The target was the flagellar protein FliT from Paenibacillus.

Target sequence: MDDNIEYLISKLEDAASQMIGRLQMVSYEELVSYVDERQDIINQLEMKLNVNPPDDRQRARISAIIDSDSAVRRKIELFKNEAADWLQQKERKKVQRNAYESVYQQPDSILLDQKK

Starting binder sequence: MSEEEKRRELERLLREYNEIAKELVEESDDPSAIIPALKGGNVLAREEDLPDDVLIARAEERIEELRRALEEARRRRR

Backbone model:
Amino acid sequence: MDDNIEYLISKLEDAASQMIGRLQMVSYEELVSYVDERQDIINQLEMKLNVNPPDDRQRARISAIIDSDSAVRRKIELFKNEAADWLQQKERKKVQRNAYESVYQQPDSILLDQKK
Amino acid sequence: MSEEEKRRELERLLREYNEIAKELVEESDDPSAIIPALKGGNVLAREEDLPDDVLIARAEERIEELRRALEEARRRRR
Repeated sequence: MDDNIEYLISKLEDAASQMIGRLQMVSYEELVSYVDERQDIINQLEMKLNVNPPDDRQRARISAIIDSDSAVRRKIELFKNEAADWLQQKERKKVQRNAYESVYQQPDSILLDQKK
Repeated sequence: MSEEEKRRELERLLREYNEIAKELVEESDDPSAIIPALKGGNVLAREEDLPDDVLIARAEERIEELRRALEEARRRRR
């Protein structure tokens, strides 16, 4: 496997370009896989850059890769927000059902939380 | 601060982080600055189990670290 700096930067560029181009259609699992692959490539790049500092062109390429991170991060946040909303909605339905059962078993009882 | 306000503040801070990180990479050839800048972009997003207040504080710390590194890089170029 080629481990030079040019190859590793190219791998990062290719992975980022493909993810950005598919961002509207990706699953959460695909995003997690991308982040993991990206981190693995960066770890390899770290070892090479500690020996050979990047030149100006390589730095510009790295800067462009960093620029792509904000779109990916925003997509991850959308997935996290959707999951949180779904769990909150599911928890409300569970509480509603339990309150109904509690009233049935305790006819004079209202919900544990009183009206605000 | 509401949860929506916290999420918006975190988004703003992460955008600021990315902008400083790009500047640092362009102005420094020091790997000790470049690698953290490159790693940091998605790290905060993956810490989903932490409260938004904690993530905001971490983002502010990371930004300050990058700003200090950027000032150092600019000072050495003078």

Every structure and binding outcome described here was predicted by computation rather than measured.

## Round 1

The starting binder received R7->E and I35->V. R7 had grazed target N81, while I35 in the second helix had rested against target E46 and L49. The variant was predicted to bind worse and was discarded. It had no reliable modelled placement on the target. Valine, one carbon shorter, may have covered L49 less well, but the charge reversal at position 7 could also have contributed.

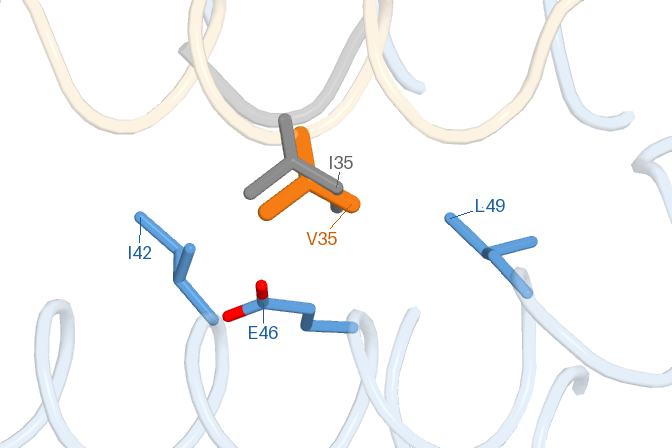
I35->V beside target I42, E46 and L49, with the old side chain gray, the new one orange and target residues blue. Throughout, dashed lines are the polar contacts of just the one model drawn; a bond that most other predictions lack is treated as absent in the text.

## Round 2

K22->M and V25->A altered the binder's first helix. K22 had lain against target I66 and formed a salt bridge with D67. V25 had touched target R59, I62, S63 and I66, with a backbone hydrogen bond to R59. The calculation strongly disfavored the pair, leaving the working design unchanged. The complex was too uncertain to assign contacts. Methionine cannot form a salt bridge and alanine offers less nonpolar surface, but this round could not separate the two effects.

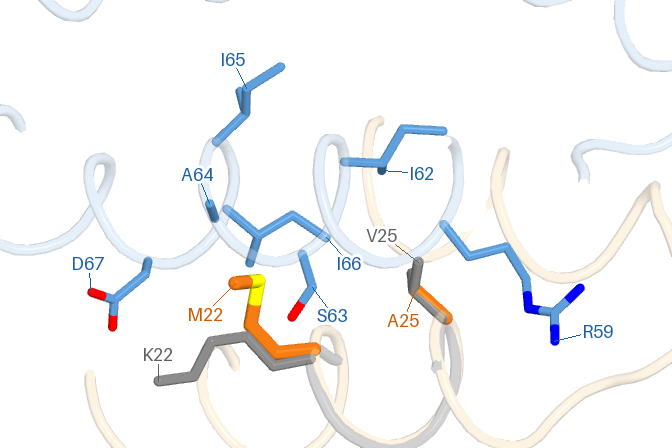
K22->M and V25->A overlaid on the earlier pose, near target R59, I62, S63, I66 and D67.

## Round 3

This round combined L38->Y and R46->M. Binder L38 had sat against target I42, I62 and I66 and made a backbone hydrogen bond to target R38. Binder R46 had touched target V35 and paired with D36. Predicted binding was much weaker, and neither replacement was kept. No dependable pose emerged. Tyrosine may have been too bulky and polar for the three isoleucines, while methionine removed a charge partner for D36.

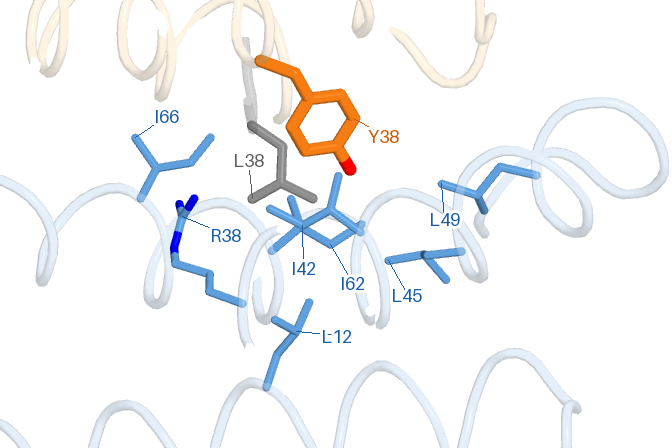
L38->Y superimposed on the earlier pose, among target R38, I42, I62 and I66.

## Round 4

The replacements were A21->I, D29->I, K39->V and A45->E. A21 had contacted target I66, and K39 had lain along target I42 while forming a salt bridge with E46. D29 had skimmed target P53, P54 and R59, and A45 had skimmed R73, I76 and K80. The variant underperformed severely in silico and was dropped. Its position on the target was unresolved. Crowding at 21 or the loss of positive charge at 39 was plausible, though no single cause could be assigned.

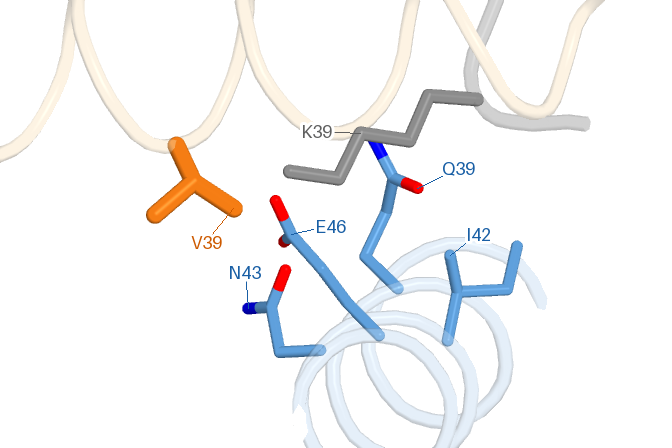
K39->V overlaid on the earlier pose, beside target Q39, I42, N43 and E46.

## Round 5

S28->K was paired with A45->Y. Binder S28, in a loop, had only brushed target R59, and A45 had lain at the fringe of target R73, I76 and K80. The result was a far poorer predicted binder, so the starting sequence remained the working design. No trustworthy complex was obtained. Lysine may have been repelled by R59, or tyrosine may have needed more room than position 45 offered.

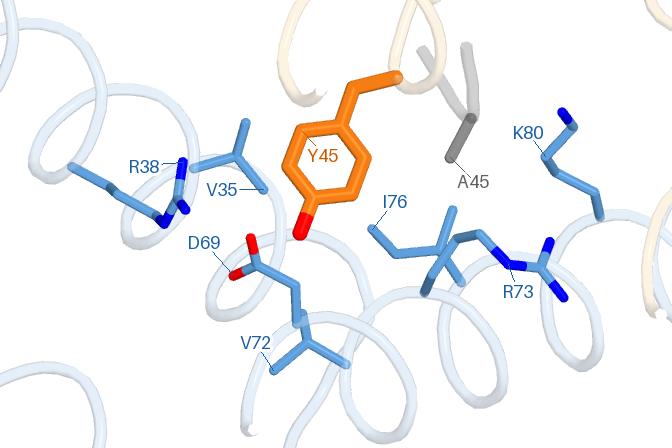
A45->Y superimposed on the earlier pose, near target V35, R73, I76 and K80.

## Round 6

Y17->F was combined with V25->A. Y17 had made no persistent target contact, whereas V25 had touched target R59, I62, S63 and I66. This variant was predicted to bind better and became the working design.

F17 also made no lasting contact, and A25 touched only I62 and S63. Backbone hydrogen bonds appeared from binder K22 to target S63 and from binder E26 to target R59. The smaller alanine may have let the helix settle closer, although F17 could have acted within the binder. Since V25->A was accommodated here, K22->M became the likelier liability in round 2.

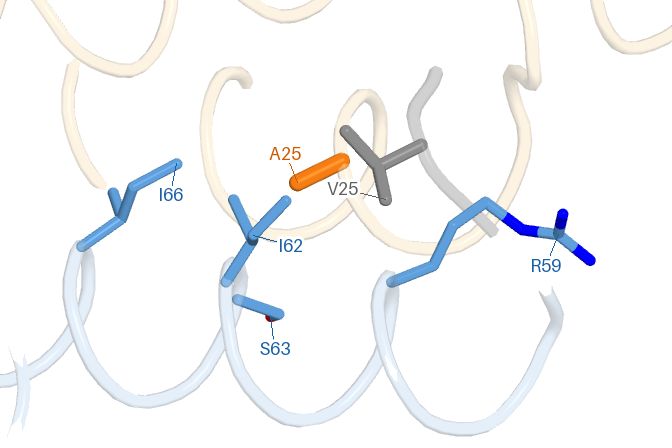
V25->A beside target R59, I62, S63 and I66.

## Round 7

R7->K and K39->R each exchanged one basic residue for the other. R7 had lightly touched target N81. In the working design, K39 had lain against target I42, hydrogen bonded to N43 and paired with E46. The calculation favored the variant, and both replacements were carried forward. Each new residue retained its predecessor's contacts, which therefore did not explain the gain. Arginine's broad guanidinium group may have spanned N43 and E46 more comfortably.

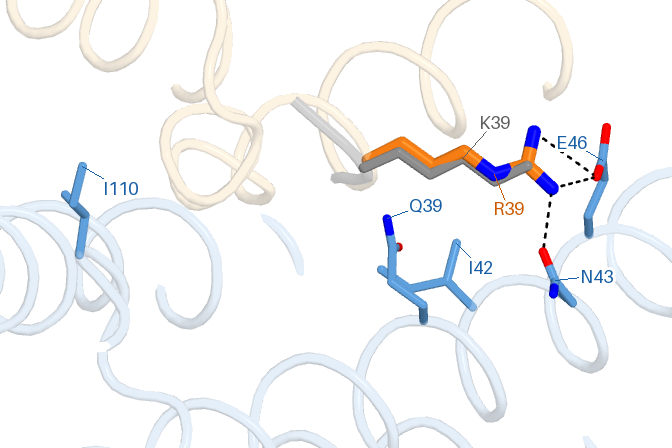
K39->R beside target Q39, I42, N43 and E46.

## Round 8

The binder received K7->R, E26->R, E48->S and D52->N. K7 had grazed target N81, and E26 had hydrogen bonded to target S63 and, through the backbone, to R59. E48 had been marginally in contact with target K80, while D52 had no steady partner. Together the replacements were predicted to strengthen binding, and all entered the working design.

The restored R7 now packed against and hydrogen bonded to target N81 and formed a salt bridge with D85. S48 gained a hydrogen bond to target Y28, and N52 gained one to K80. R26 kept the backbone bond to R59 and still touched S63, but lost the hydrogen bond to it. The added polar contacts may have secured the edge of the interface, and removing three acidic residues may have suited the target's many carboxylates. No replacement could be credited alone.

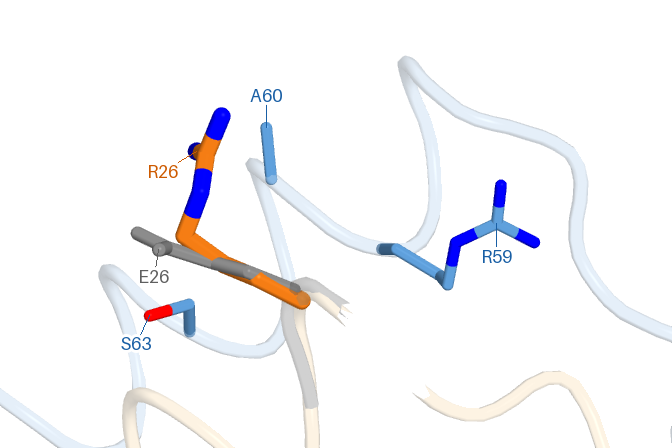
E26->R beside target R59, A60 and S63.

## Round 9

D29->K was tested with I34->V. Binder D29 had brushed target P53, P54 and R59, and I34 had packed against target P54 and I62. The variant was predicted to bind much worse and was set aside. K29 remained peripheral, and V34 kept I62 but lost P54, although binder I35 picked up target L49. Valine may have been too short to span both partners, and lysine placed a positive charge near R59.

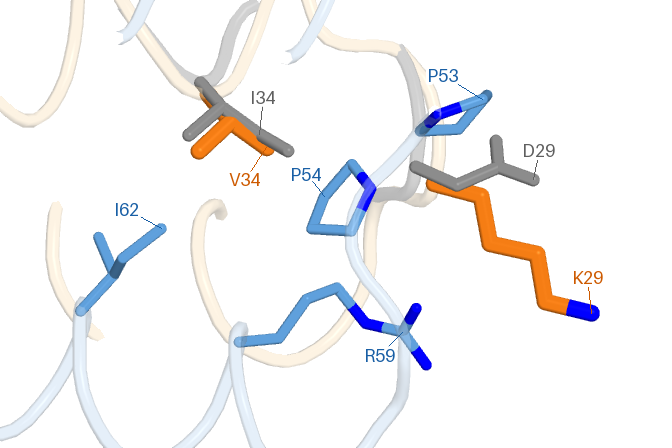
D29->K and I34->V near target P53, P54, R59 and I62.

## Round 10

D29->K was next paired with D49->A. D29 had been in slight contact with target P53, P54 and R59, while binder D49, in a loop, had no lasting target contact. This combination underperformed the working design in silico and was not retained. A49 stayed clear of the target, K29 and binder I34 now lay against R59, and binder P31 lost target N50. Like charges at K29 and R59 may have offset the added packing. The milder penalty suggested that I34->V had contributed in round 9.

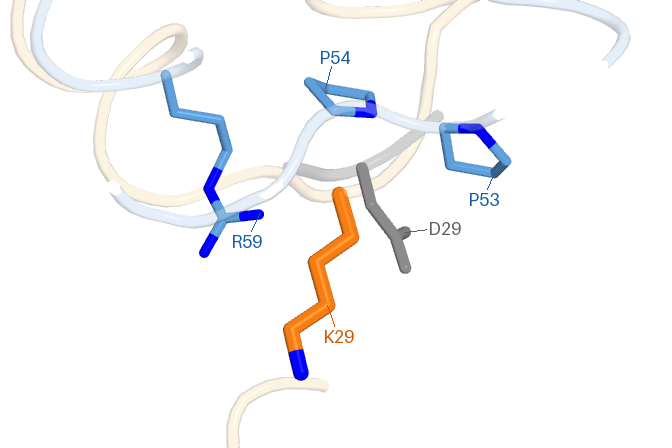
D29->K beside target P53, P54 and R59.

## Round 11

The replacements were E27->S, N42->F, R46->V and S48->R. E27 had grazed target R59, binder N42 and R46 had both touched target V35, R46 had paired with D36, and S48 had hydrogen bonded to target Y28. Predicted binding was essentially unchanged, and the working design stayed in place.

F42 spread across target V35, R38, D69, V72, R73 and I76. V46 touched V35 and I76, R48 rested on K80, and S27 still grazed R59. The extra packing may have balanced the lost bonds to D36 and Y28, so neither bond appeared indispensable.

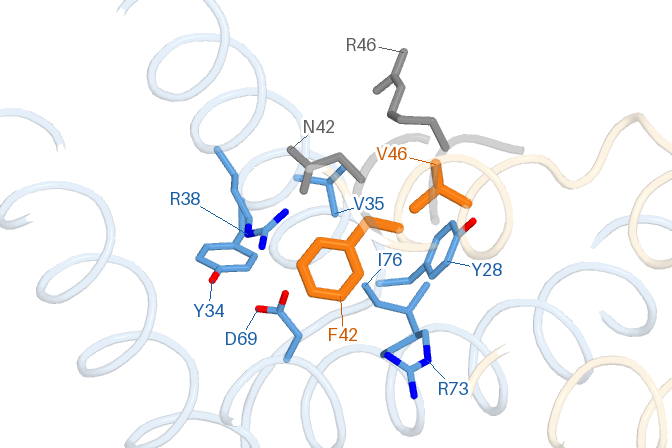
N42->F and R46->V near target V35, R38, D69, R73 and I76.

## Round 12

This round introduced E27->Y, I35->Y, R39->S and A45->W. E27 had skimmed target R59, I35 had lain against target I42 and E46, and R39 had engaged I42, N43 and E46. A45 had lightly touched target Y28, V35 and I76. The variant was heavily disfavored by the calculation and was discarded.

The binder shifted on the target. W45 contacted target V35, D69, V72, R73 and I76, Y35 added a hydrogen bond to N43, and binder N42 bonded to the backbone of V35. Y27 had no steady contact, and S39 bonded to target Q39 in place of its former partners. Binder N18 lost its bond to the target I66 backbone, and R26 lost S63. The large rings may have displaced the binder, compounding the loss of the salt bridge to E46.

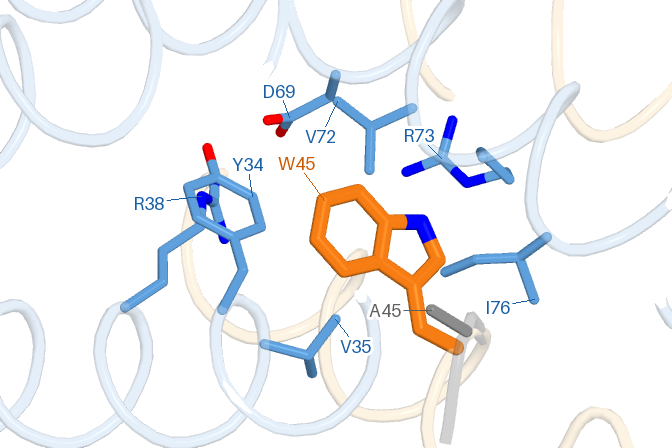
A45->W among target V35, D69, V72, R73 and I76.

## Round 13

N18->Q accompanied D29->K. Binder N18 had hydrogen bonded to target S70 and the backbone of I66, and D29 had lain at the edge of target P53, P54 and R59. The pair gave a poorer predicted binder and was not carried forward.

Q18 bonded to target R73 and the backbones of I66 and D67, but only packed against S70. Binder R26 gained a hydrogen bond to S63, and K29 again lay against R59. The added bonds did not account for the outcome. Repulsion from R59 would fit all three variants containing K29, although that replacement was never tested alone.

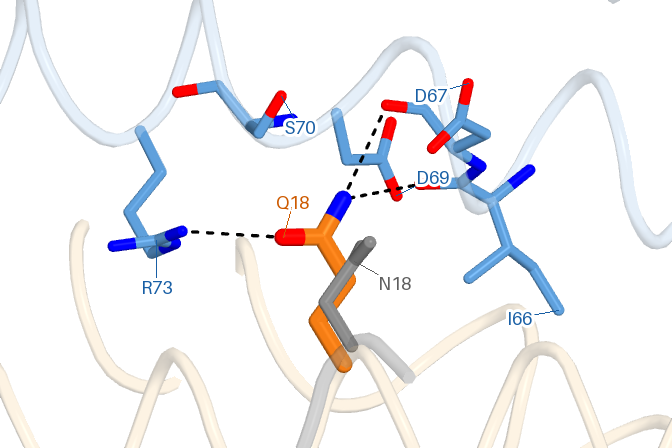
N18->Q beside target I66, D67, S70 and R73.

## Round 14

L38->W and R39->N changed neighbors in the binder's second helix. L38 had nestled against target I42, I62 and I66, and R39 had contacted target I42, N43 and E46. These replacements were predicted to weaken binding greatly, and the working design was retained. The calculation did not place the variant convincingly. Tryptophan may have overfilled the leucine site, while the short, neutral asparagine could not form a salt bridge with E46.

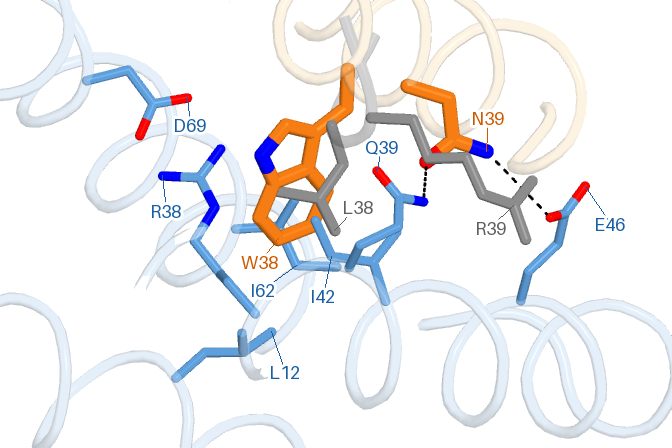
L38->W and R39->N near target R38, I42, E46 and I62.

## Round 15

K22->E was combined with S28->N. K22 had packed against target I66 and D67, formed a salt bridge with D67 and made a backbone hydrogen bond to S63. S28 had brushed target P54 and R59. In silico, the variant underperformed by a wide margin and was dropped. Its binding geometry remained uncertain. Glutamate would have faced the like charge of D67, and this result, together with round 2, suggested a need for positive charge at 22.

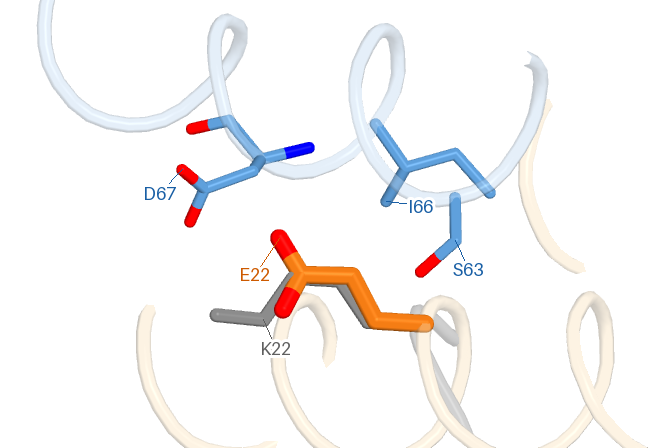
K22->E overlaid on the earlier pose, beside target S63, I66 and D67.

## Round 16

R26->F was paired with L38->Q. R26 had touched target S63 and made a backbone hydrogen bond to R59, while L38 had occupied the patch formed by target I42, I62 and I66. The calculation strongly disfavored the variant, and neither replacement was adopted. No reliable pose was found. Glutamine would have set a polar amide against three nonpolar side chains, although F26 may have shared the responsibility.

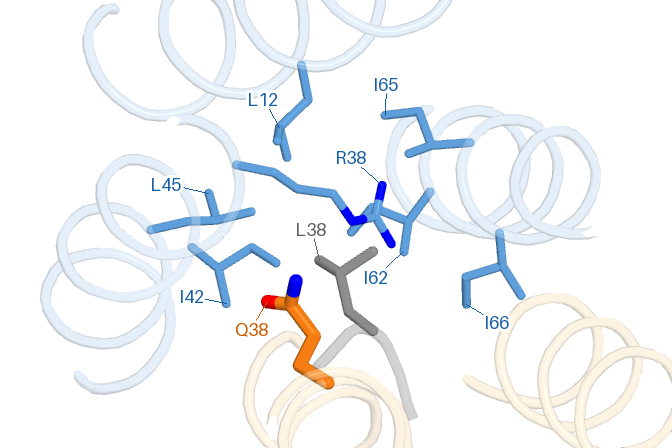
L38->Q superimposed on the earlier pose, among target R38, I42, I62 and I66.

## Final design and target preferences

The best design was the one from round 8, which was predicted to bind far better than the start and had a confidently modelled interface. It carried Y17->F, V25->A, E26->R, K39->R, E48->S and D52->N, with position 7 back at arginine.

Final binder sequence: MSEEEKRRELERLLREFNEIAKELARESDDPSAIIPALRGGNVLARESDLPNDVLIARAEERIEELRRALEEARRRRR

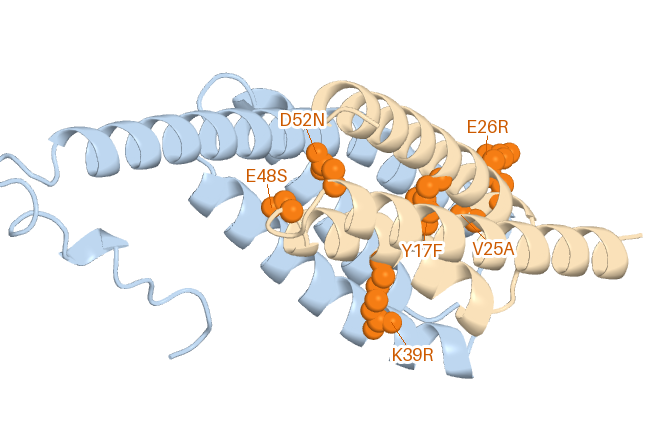
The final complex, with the target pale blue, the binder pale orange and side chains differing from the start shown as orange spheres.

Because every round combined replacements, preferences at individual positions remained inferences. The predictions favored an aliphatic center, with binder L38 against target I42, I62 and I66, flanked by I34 on target P54 and I62 and by I35 on target I42 and E46. Small alanines at binder positions 21 and 25 suited the close approach to target I66 and S63.

Around this center, the predictions favored long basic side chains facing target acids: K22 for D67, R39 for E46 and, less clearly, R7 for D85. Neutral polar residues supplied hydrogen bonds, from binder N18 to target S70 and the I66 backbone, S48 to Y28, and N52 to K80. Binder R46 paired with target D36, but could be exchanged when nonpolar packing was added nearby.

The calculations disfavored variants with aromatic or polar residues at 38, valine at 34 or 35, no positive charge at 22 or 39, larger residues at 45, or lysine at 28 or 29 near target R59. Overall, they favored a closely fitting nonpolar center bordered by complementary charges, and extra contacts alone did not ensure better predicted binding.